User: The target is leghemoglobin from Phaseolus vulgaris: GAFTEKQEALVNSSWEAFKGNIPQYSVVFYTSILEKAPAAKNLFSFLANGVDPTNPKLTAHAESLFGLVRDSAAQLRANGAVVADAALGSIHSQKALNDSQFLVVKEALLKTLKEAVGDKWTDELSTALELAYDEFAAGIKKAYA

The starting antibody Fv, numbered sequentially along each chain, is: VH: QVQLQESGPGLVKPSETLSLTCTVSGFSIKYKFWHWVRQAPGKGLEWLGVIFNGGKTEYNTPFTSRLTISVDTSKNQFSLKLSSVTAADTAVYYCAREGFDVVIHWGQGTLVTVSS VL: EIVLTQSPDFQSVTPKEKVTITCRASQSVDISLHWYQQKPDQSPKLLIKHISELVSGIPSRFSGSGSGTDFTLTINSLEAEDAATYYCQQDKNLALTFGQGTKLEIK

Predicted structure:
């Protein structure tokens, strides 16, 4: 079925929760990635010496990714599809990501937003986030190929 | 193809404000990091500052009191304002895009001369 | 502030020779050390990122190495088109800083 107004609103609320403490949630996010895939520190220069919330590149990259997922929900609502920005394809030509790496990022993103949202986390929100992320990732893979 | 183009007055009087705009074509400005770098004639490269997604800025220490970097997403542009200029601010000014985690794309640069 | 000091400031070299340019950082920059080429009246061009990763489209005669505070750009078998000024740059910490530059001229 089509991405609903309620699903978009849920994704927007989780985005607002993330913005409530970007340094804290950036640490949750990248710590989760490194726990599941320690080699990720070789993919991201700002992770080379650990997860440092005072590193402005670390928090800015996290904010960018979470914002792109939020925008993907808006695109799904408005257009029924997500179309990757050409600039995202350029990023992947420099650091090729495989399907397993996209899944590690997905799991870290969900864990981070669950922590940020707290008691207001629901299965409906989880489903909306998974749909938005999966379409975002598909758009990136299509632009890369 | 990504293209960055600096524009603005090439001559600025001392004590006035230097104002430049970088127009981005070929992709959206929205989720990248945008830098200003300058180069005095015959000298090396000097980083001025960056604007991140969401509007947060970081400025090189000597410029924190004089420099403002801003973004206009509706025009796909970002800009530089440098107040209280002197002859020492004469330089070629470059705008530049940071890709994932390294600056990779530069404008062609524009010379700004500070002179009476 | 992390200061990057390059050596030499200037070098006159013969085509086909191996050229080595060094960059020393005032403190460790981990992998956040990059190399740029700037030809006269042109903007800088990224050659190598993260110490040793050659950027797509850059000839394989360029290579980077080093760790910690000491880094090297190598041009193996110099070509006439390589006459330029070369800069190292770090982005471990803001402010971003550049080395003072190394100008290469062809004999």
């Amino acid at each position: 079925g089509a991405f609903t107004e309620k699903q978009e609103a849920l994704v927007n609320s989780s985005w607002e929760a993330f913005k409530g403490n970007i340094p804290q949630y950036s640490v949750v996010f990248y710590t989760s990635i490194l726990e599941k895939a320690p080699a990720a520190k070789n993919l991201f220069s700002f992770l080379a010496n650990g997860v440092d919330p005072t590193n402005p590149k670390l928090t800015a990259h996290a904010e960018s990714l979470f914002g792109l997922v939020r925008d993907s929900a808006a695109q799904l609502r408005a257009n029924g599809a997500v179309v990757a920005d050409a600039a995202l394809g350029s990023i992947h030509s420099q650091k090729a990501l495989n399907d397993s790496q996209f899944l590690v990022v997905k799991e870290a993103l969900l864990k981070t937003l669950k922590e940020a949202v707290g008691d207001k986390w629901t299965d409906e929100l989880s489903t909306a986030l998974e749909l938005a992320y999966d379409e975002f990732a598909a758009g990136i893979k299509k632009a890369y190929a | 193809q990504v293209q960055l183009q600096e524009s603005g007055p090439g001559l600025v009087k001392p004590s006035e404000t230097l104002s430049l705009t970088c127009t981005v074509s070929g992709f959206s400005i929205k989720y990248k990091f945008w830098h200003w770098v300058r180069q005095a004639p015959g000298k090396g490269l000097e980083w001025l500052g960056v604007i991140f997604n969401g509007g947060k800025t970081e400025y090189n220490t000597p410029f924190t009191s004089r420099l403002t970097i801003s973004v206009d997403t509706s025009k796909n542009q970002f800009s530089l304002k440098l107040s209280s200029v002197t002859a020492a601010d004469t330089a070629v000014y470059y705008c530049a895009r940071e890709g994932f985690d390294v600056v990779i794309h530069w404008g062609q640069g524009t010379l700004v001369t500070v002179s009476s | 502030e992390i200061v990057l000091t390059q050596s030499p400031d200037f070098q006159s070299v013969t085509p086909k020779e191996k050229v080595t340019i060094t960059c020393r950082a005032s403190q460790s920059v981990d992998i956040s050390l990059h190399w740029y080429q700037q030809k006269p009246d042109q903007s800088p061009k990224l050659l190598i990122k993260h110490i040793s990763e050659l950027v797509s489209g850059i000839p394989s005669r360029f290579s980077g190495s080093g760790s910690g505070t000491d880094f090297t750009l190598t041009i193996n078998s110099l070509e006439a088109e390589d006459a330029a000024t070369y800069y190292c740059q770090q982005d471990k910490n803001l402010a971003l800083t550049f080395g003072q530059g190394t100008k290469l001229e062809i004999k």

Model: All structures and binding effects here, however plausible, are computed rather than measured.

User: What do VH K30S and D101E do together?

Model: VH K30 forms a salt bridge with target D71, and VH D101 hydrogen-bonds to target S45 and K57. The mutant is predicted to bind far worse than the start. It has no reliable pose, and neither mutation can be blamed separately.

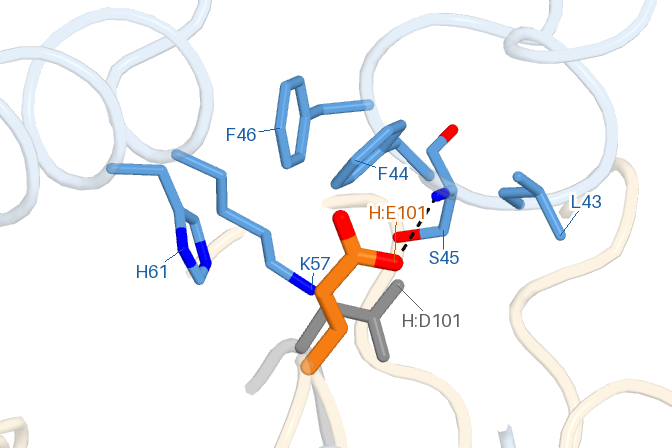
VH D101E near target S45, K57 and H61, with the old side chain gray, the new orange and target residues blue. Throughout, dashed lines are the polar contacts of just the one model drawn; only those that persist from model to model count as bonds in the text.

User: And VH N53L?

Model: The asparagine hydrogen-bonds to the target's A60 backbone and rests against its S64. The predicted loss is large, with no convincing binding mode. Leucine cannot make that bond, and its branched shape may fit poorly.

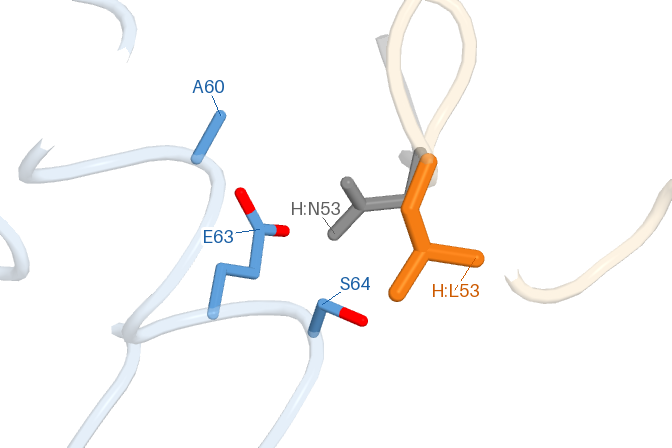
VH N53L beside target A60, E63 and S64.

User: What about VH Y31F, V102A and I104P with VL H50I?

Model: VH Y31 hydrogen-bonds to target G67 and D71; the others make little or no contact. The modelled interaction gets much weaker and the pose uncertain. The missing hydroxyl or a proline-distorted CDR-H3 could contribute.

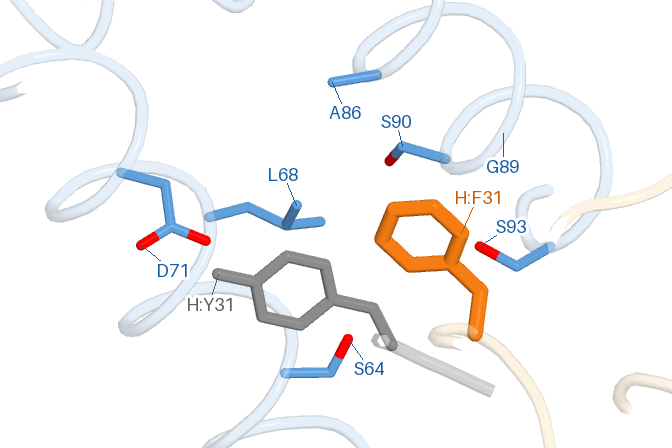
VH Y31F with target S64, L68 and D71.

User: VH W34L, N53M and I104A with VL S32A?

Model: VH N53 bonds to target A60, VH I104 and VL S32 graze target Q94 and S45 respectively, and VH W34 has no lasting contact. This set is expected to enhance affinity and becomes the incumbent. Methionine lies against target W15, E63 and S64, and VL A32 against target S45. A flexible, unbranched chain may fit where leucine does not, though no mutation is isolated.

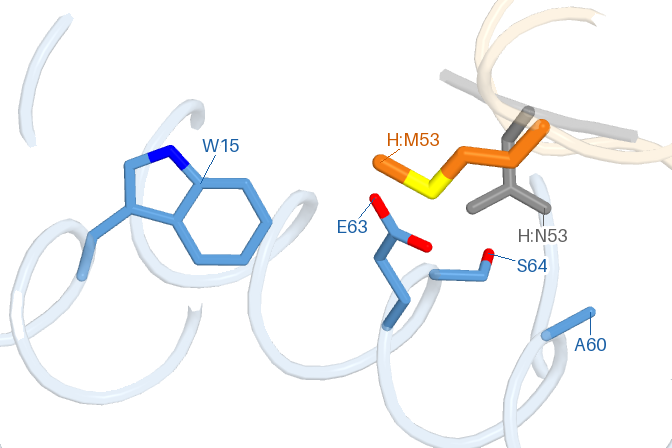
VH N53M among target W15, A60, E63 and S64.

User: How does VH F100S compare?

Model: The phenylalanine leans on target I91. Serine is predicted to destabilize the complex greatly, leaving no dependable pose. It is probably too small and polar to cover this hydrophobic patch.

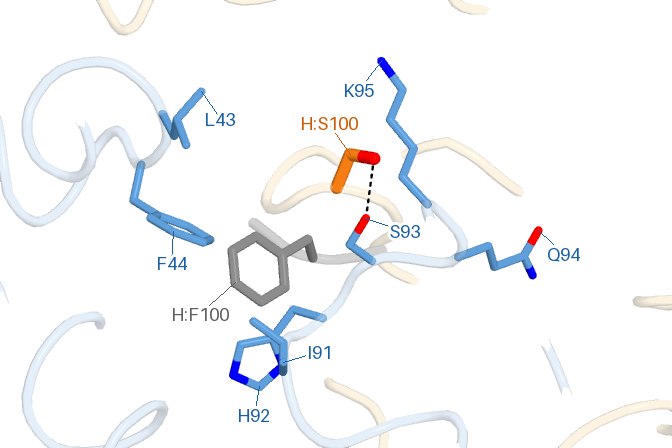
VH F100S near target F44, I91 and H92.

User: And VL A95S?

Model: This CDR-L3 alanine makes no consistent target contact. The predicted gain is large, so the mutation is kept. Serine makes none either, but salt bridges appear from VH K56 to target E63 and from VH R97 to target D85, while some other contacts go. The effect seems indirect, and local contacts do not explain it.

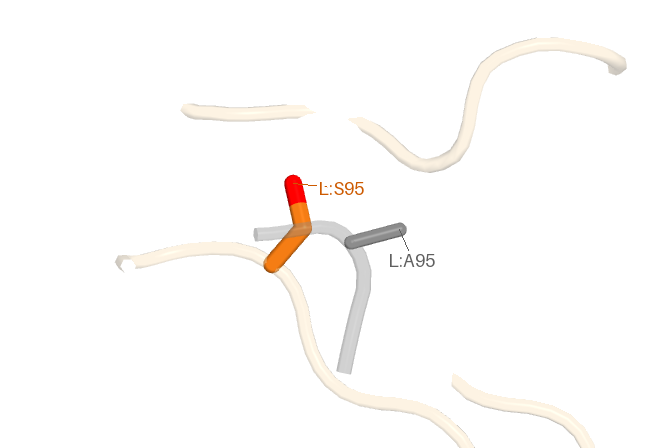
VL A95S, with the old binder overlaid on the new pose and no target residue near enough to draw.

User: What of VH S28K with VL I31L, L54V and L94H?

Model: VL I31 touches target N42 and S45, VL L94 touches target P56 and K57, and the other two are peripheral. Binding is predicted to be far worse. Without a trustworthy pose, the cause stays open.

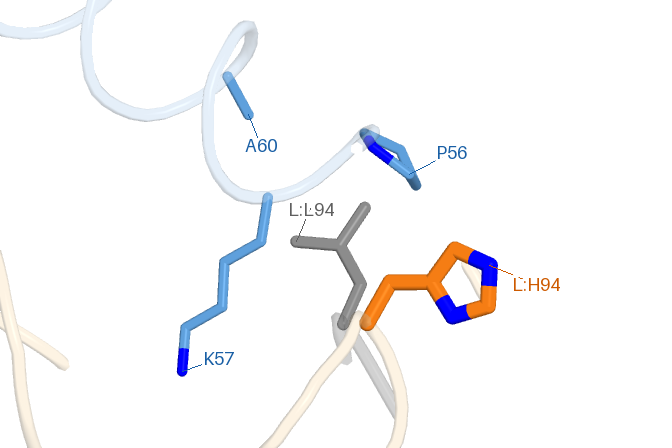
VL L94H overlaid on the earlier pose, near target P56, K57 and A60.

User: VH F33L, R97S and F100W with VL D91A?

Model: VH F33 covers target A60, H61 and S64, and VH F100 meets target L88, H92 and L97. VH R97 and VL D91 pair with target D85 and K57 respectively. Predicted affinity is about unchanged, so the incumbent stays. Both salt bridges vanish and leucine makes little contact, but tryptophan spans target F44, L88, I91 and H92, and VH E98 pairs with target K57. Gains may offset losses.

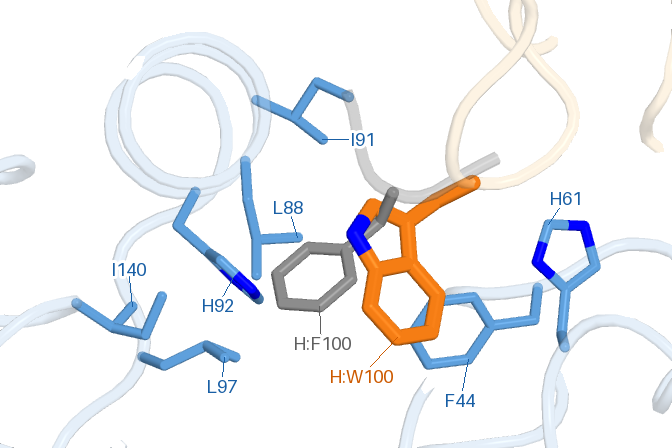
VH F100W among target F44, L88, I91 and H92.

User: What does VL L94N do?

Model: The leucine sits against target P56 and K57. Asparagine is expected to reduce affinity sharply, and no clear pose emerges. The two are similar in size, which suggests that nonpolar character matters here.

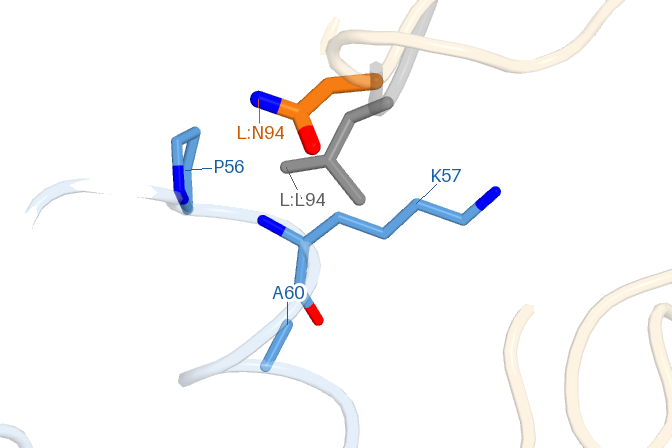
VL L94N overlaid on the earlier pose, beside target P56, K57 and A60.

User: VH G26L and Y31W with VL H50R and S56D?

Model: VH Y31 lies against target W15, G67, L68 and D71; the others only skim the surface. The result is a large predicted loss. Tryptophan keeps similar packing and arginine bonds to the target's L43 backbone, while VH H105 loses its bond to target A87. These contacts do not explain so large a drop.

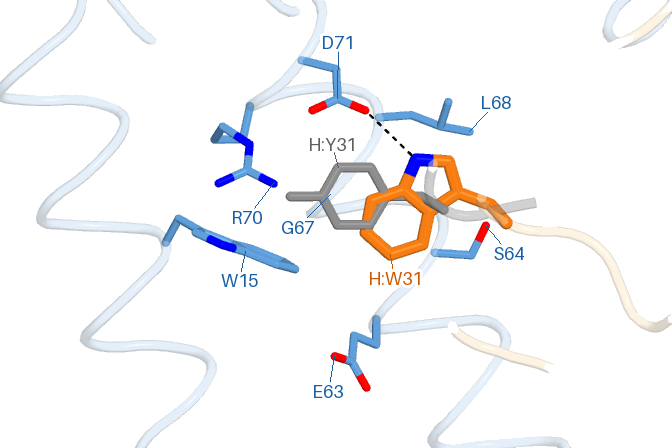
VH Y31W with target W15, G67, L68 and D71.

User: How about VH K56Y?

Model: This CDR-H2 lysine pairs with target E63. The modelled interaction becomes far weaker. Tyrosine merely brushes target P56, so the lost charge pair is the likely cause.

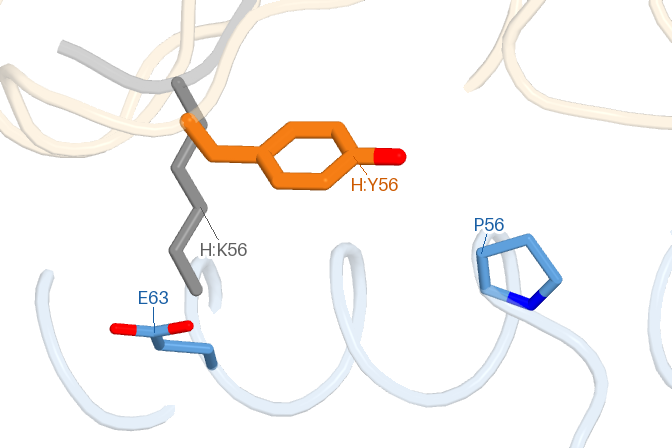
VH K56Y near target P56 and E63.

User: And VL V55L?

Model: The valine, in CDR-L2, contacts target I91. Predicted binding hardly moves, and the incumbent stands. Leucine makes the same contact, so its extra carbon apparently adds little.

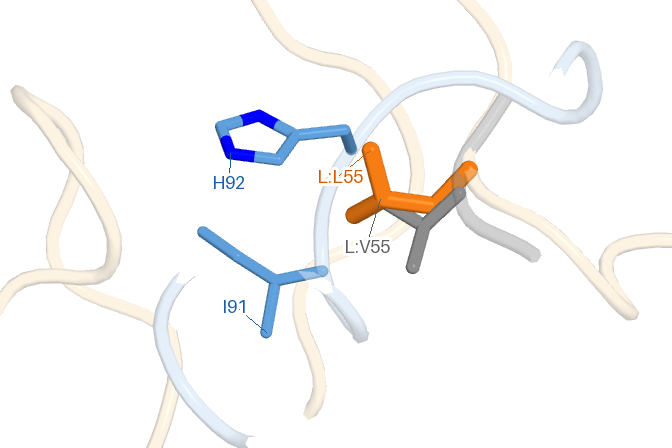
VL V55L beside target I91 and H92.

User: VH F33N with VL L94E?

Model: VH F33 covers target A60, H61 and S64, and VL L94 meets target P56 and K57. The pair is predicted to destabilize the complex severely, with no settled pose. Making two hydrophobic contacts polar plausibly costs packing, though their shares are unknown.

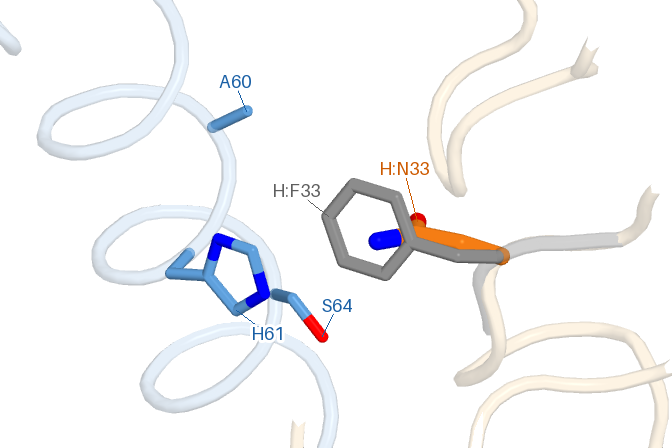
VH F33N overlaid on the earlier pose, with target A60, H61 and S64.

User: What about VH M53N and D101E?

Model: The methionine touches target E63 and S64, and the aspartate bonds to the target's S45 backbone. This mutant is predicted to bind better and becomes the incumbent. Asparagine hydrogen-bonds to target A60 and E63. Glutamate bonds to target S45, lies against its F44, F46 and H61, and forms a salt bridge with its K57, probably thanks to the longer reach. Either mutation may carry the gain; the earlier loss with VH D101E may reflect VH K30S or the different background.

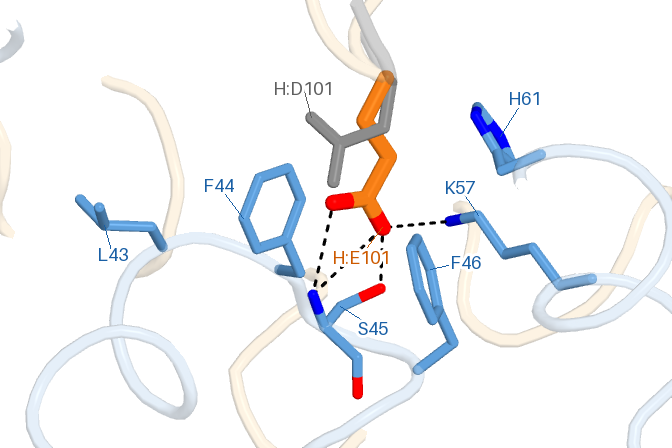
VH D101E among target F44, S45, F46, K57 and H61.

User: And VL D91W?

Model: The aspartate holds target K57 through a salt bridge and a backbone hydrogen bond. Expected affinity falls steeply. Tryptophan keeps the backbone bond and rests on that lysine, which loses its salt bridges to both this position and VH E101. Since alanine is tolerated here in an earlier combination, bulk may matter as well as charge.

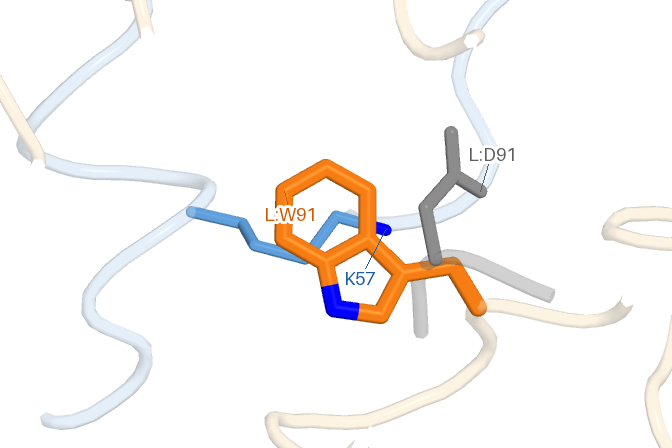
VL D91W beside target K57.

User: VH F27W, Y31T and A104V with VL S56D?

Model: VH F27 touches target D85, VH Y31 spans target W15, S64, G67, L68 and D71, VH A104 meets target I91, and VL S56 is peripheral. The mutant is predicted to bind worse. Tryptophan adds target A87 and aspartate bonds to target S93, but threonine misses target W15 and D71, and packing around target I91 thins. Those losses probably outweigh the additions.

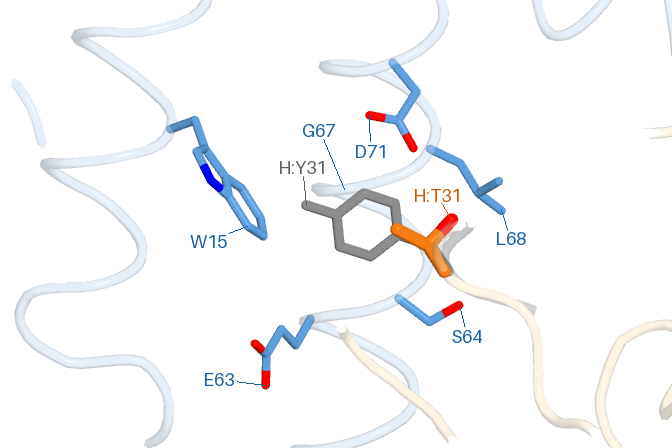
VH Y31T near target W15, G67, L68 and D71.

User: VH G26L, Y31H, G99V and H105F?

Model: Both glycines only graze the target, VH Y31 sits as before, and VH H105 hydrogen-bonds to target A87 and S90. The modelled interaction stays about level, so the incumbent remains. VH H31 keeps most of the ring packing and bonds to target G67 and D71, and valine reaches target L88. That may balance losing the VH H105 bonds and the salt bridges of VH K30 and K32.

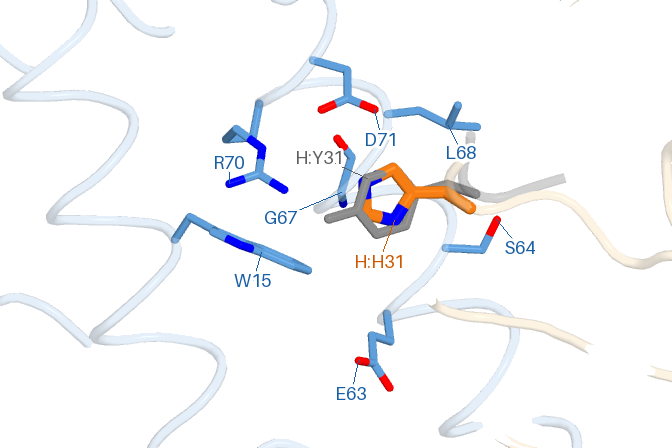
VH Y31H with target W15, S64, G67 and D71.

User: Which design is best overall?

Model: The incumbent, with VH W34L, D101E and I104A plus VL S32A and A95S, is predicted to bind far better than the start, in a confidently modelled pose. Its sequence is: VH: QVQLQESGPGLVKPSETLSLTCTVSGFSIKYKFLHWVRQAPGKGLEWLGVIFNGGKTEYNTPFTSRLTISVDTSKNQFSLKLSSVTAADTAVYYCAREGFEVVAHWGQGTLVTVSS VL: EIVLTQSPDFQSVTPKEKVTITCRASQSVDIALHWYQQKPDQSPKLLIKHISELVSGIPSRFSGSGSGTDFTLTINSLEAEDAATYYCQQDKNLSLTFGQGTKLEIK

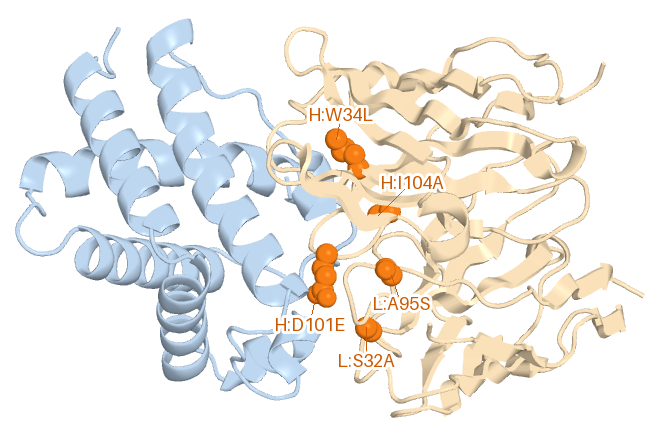
The whole complex, with the target pale blue, the binder pale orange and side chains that differ from the start as orange spheres.

User: What does this target want from a binder?

Model: The predictions favor complementary charges: VH K30, K56, K32 and R97 facing target D71, E63 and D85, and VH E101 and VL D91 around target K57. They also favor rings at VH 31, against target W15, G67 and L68; at VH 33, over target A60 and H61; and at VH 100, near target H92. Leucine at VL 94 suits target P56, modest nonpolar side chains suit target I91, and asparagine at VH 53 supplies hydrogen bonds.

They disfavor polar replacements at VH 100 or VL 94, leucine at VH 53, and bulky aromatics in place of the charges at VH 56 or VL 91.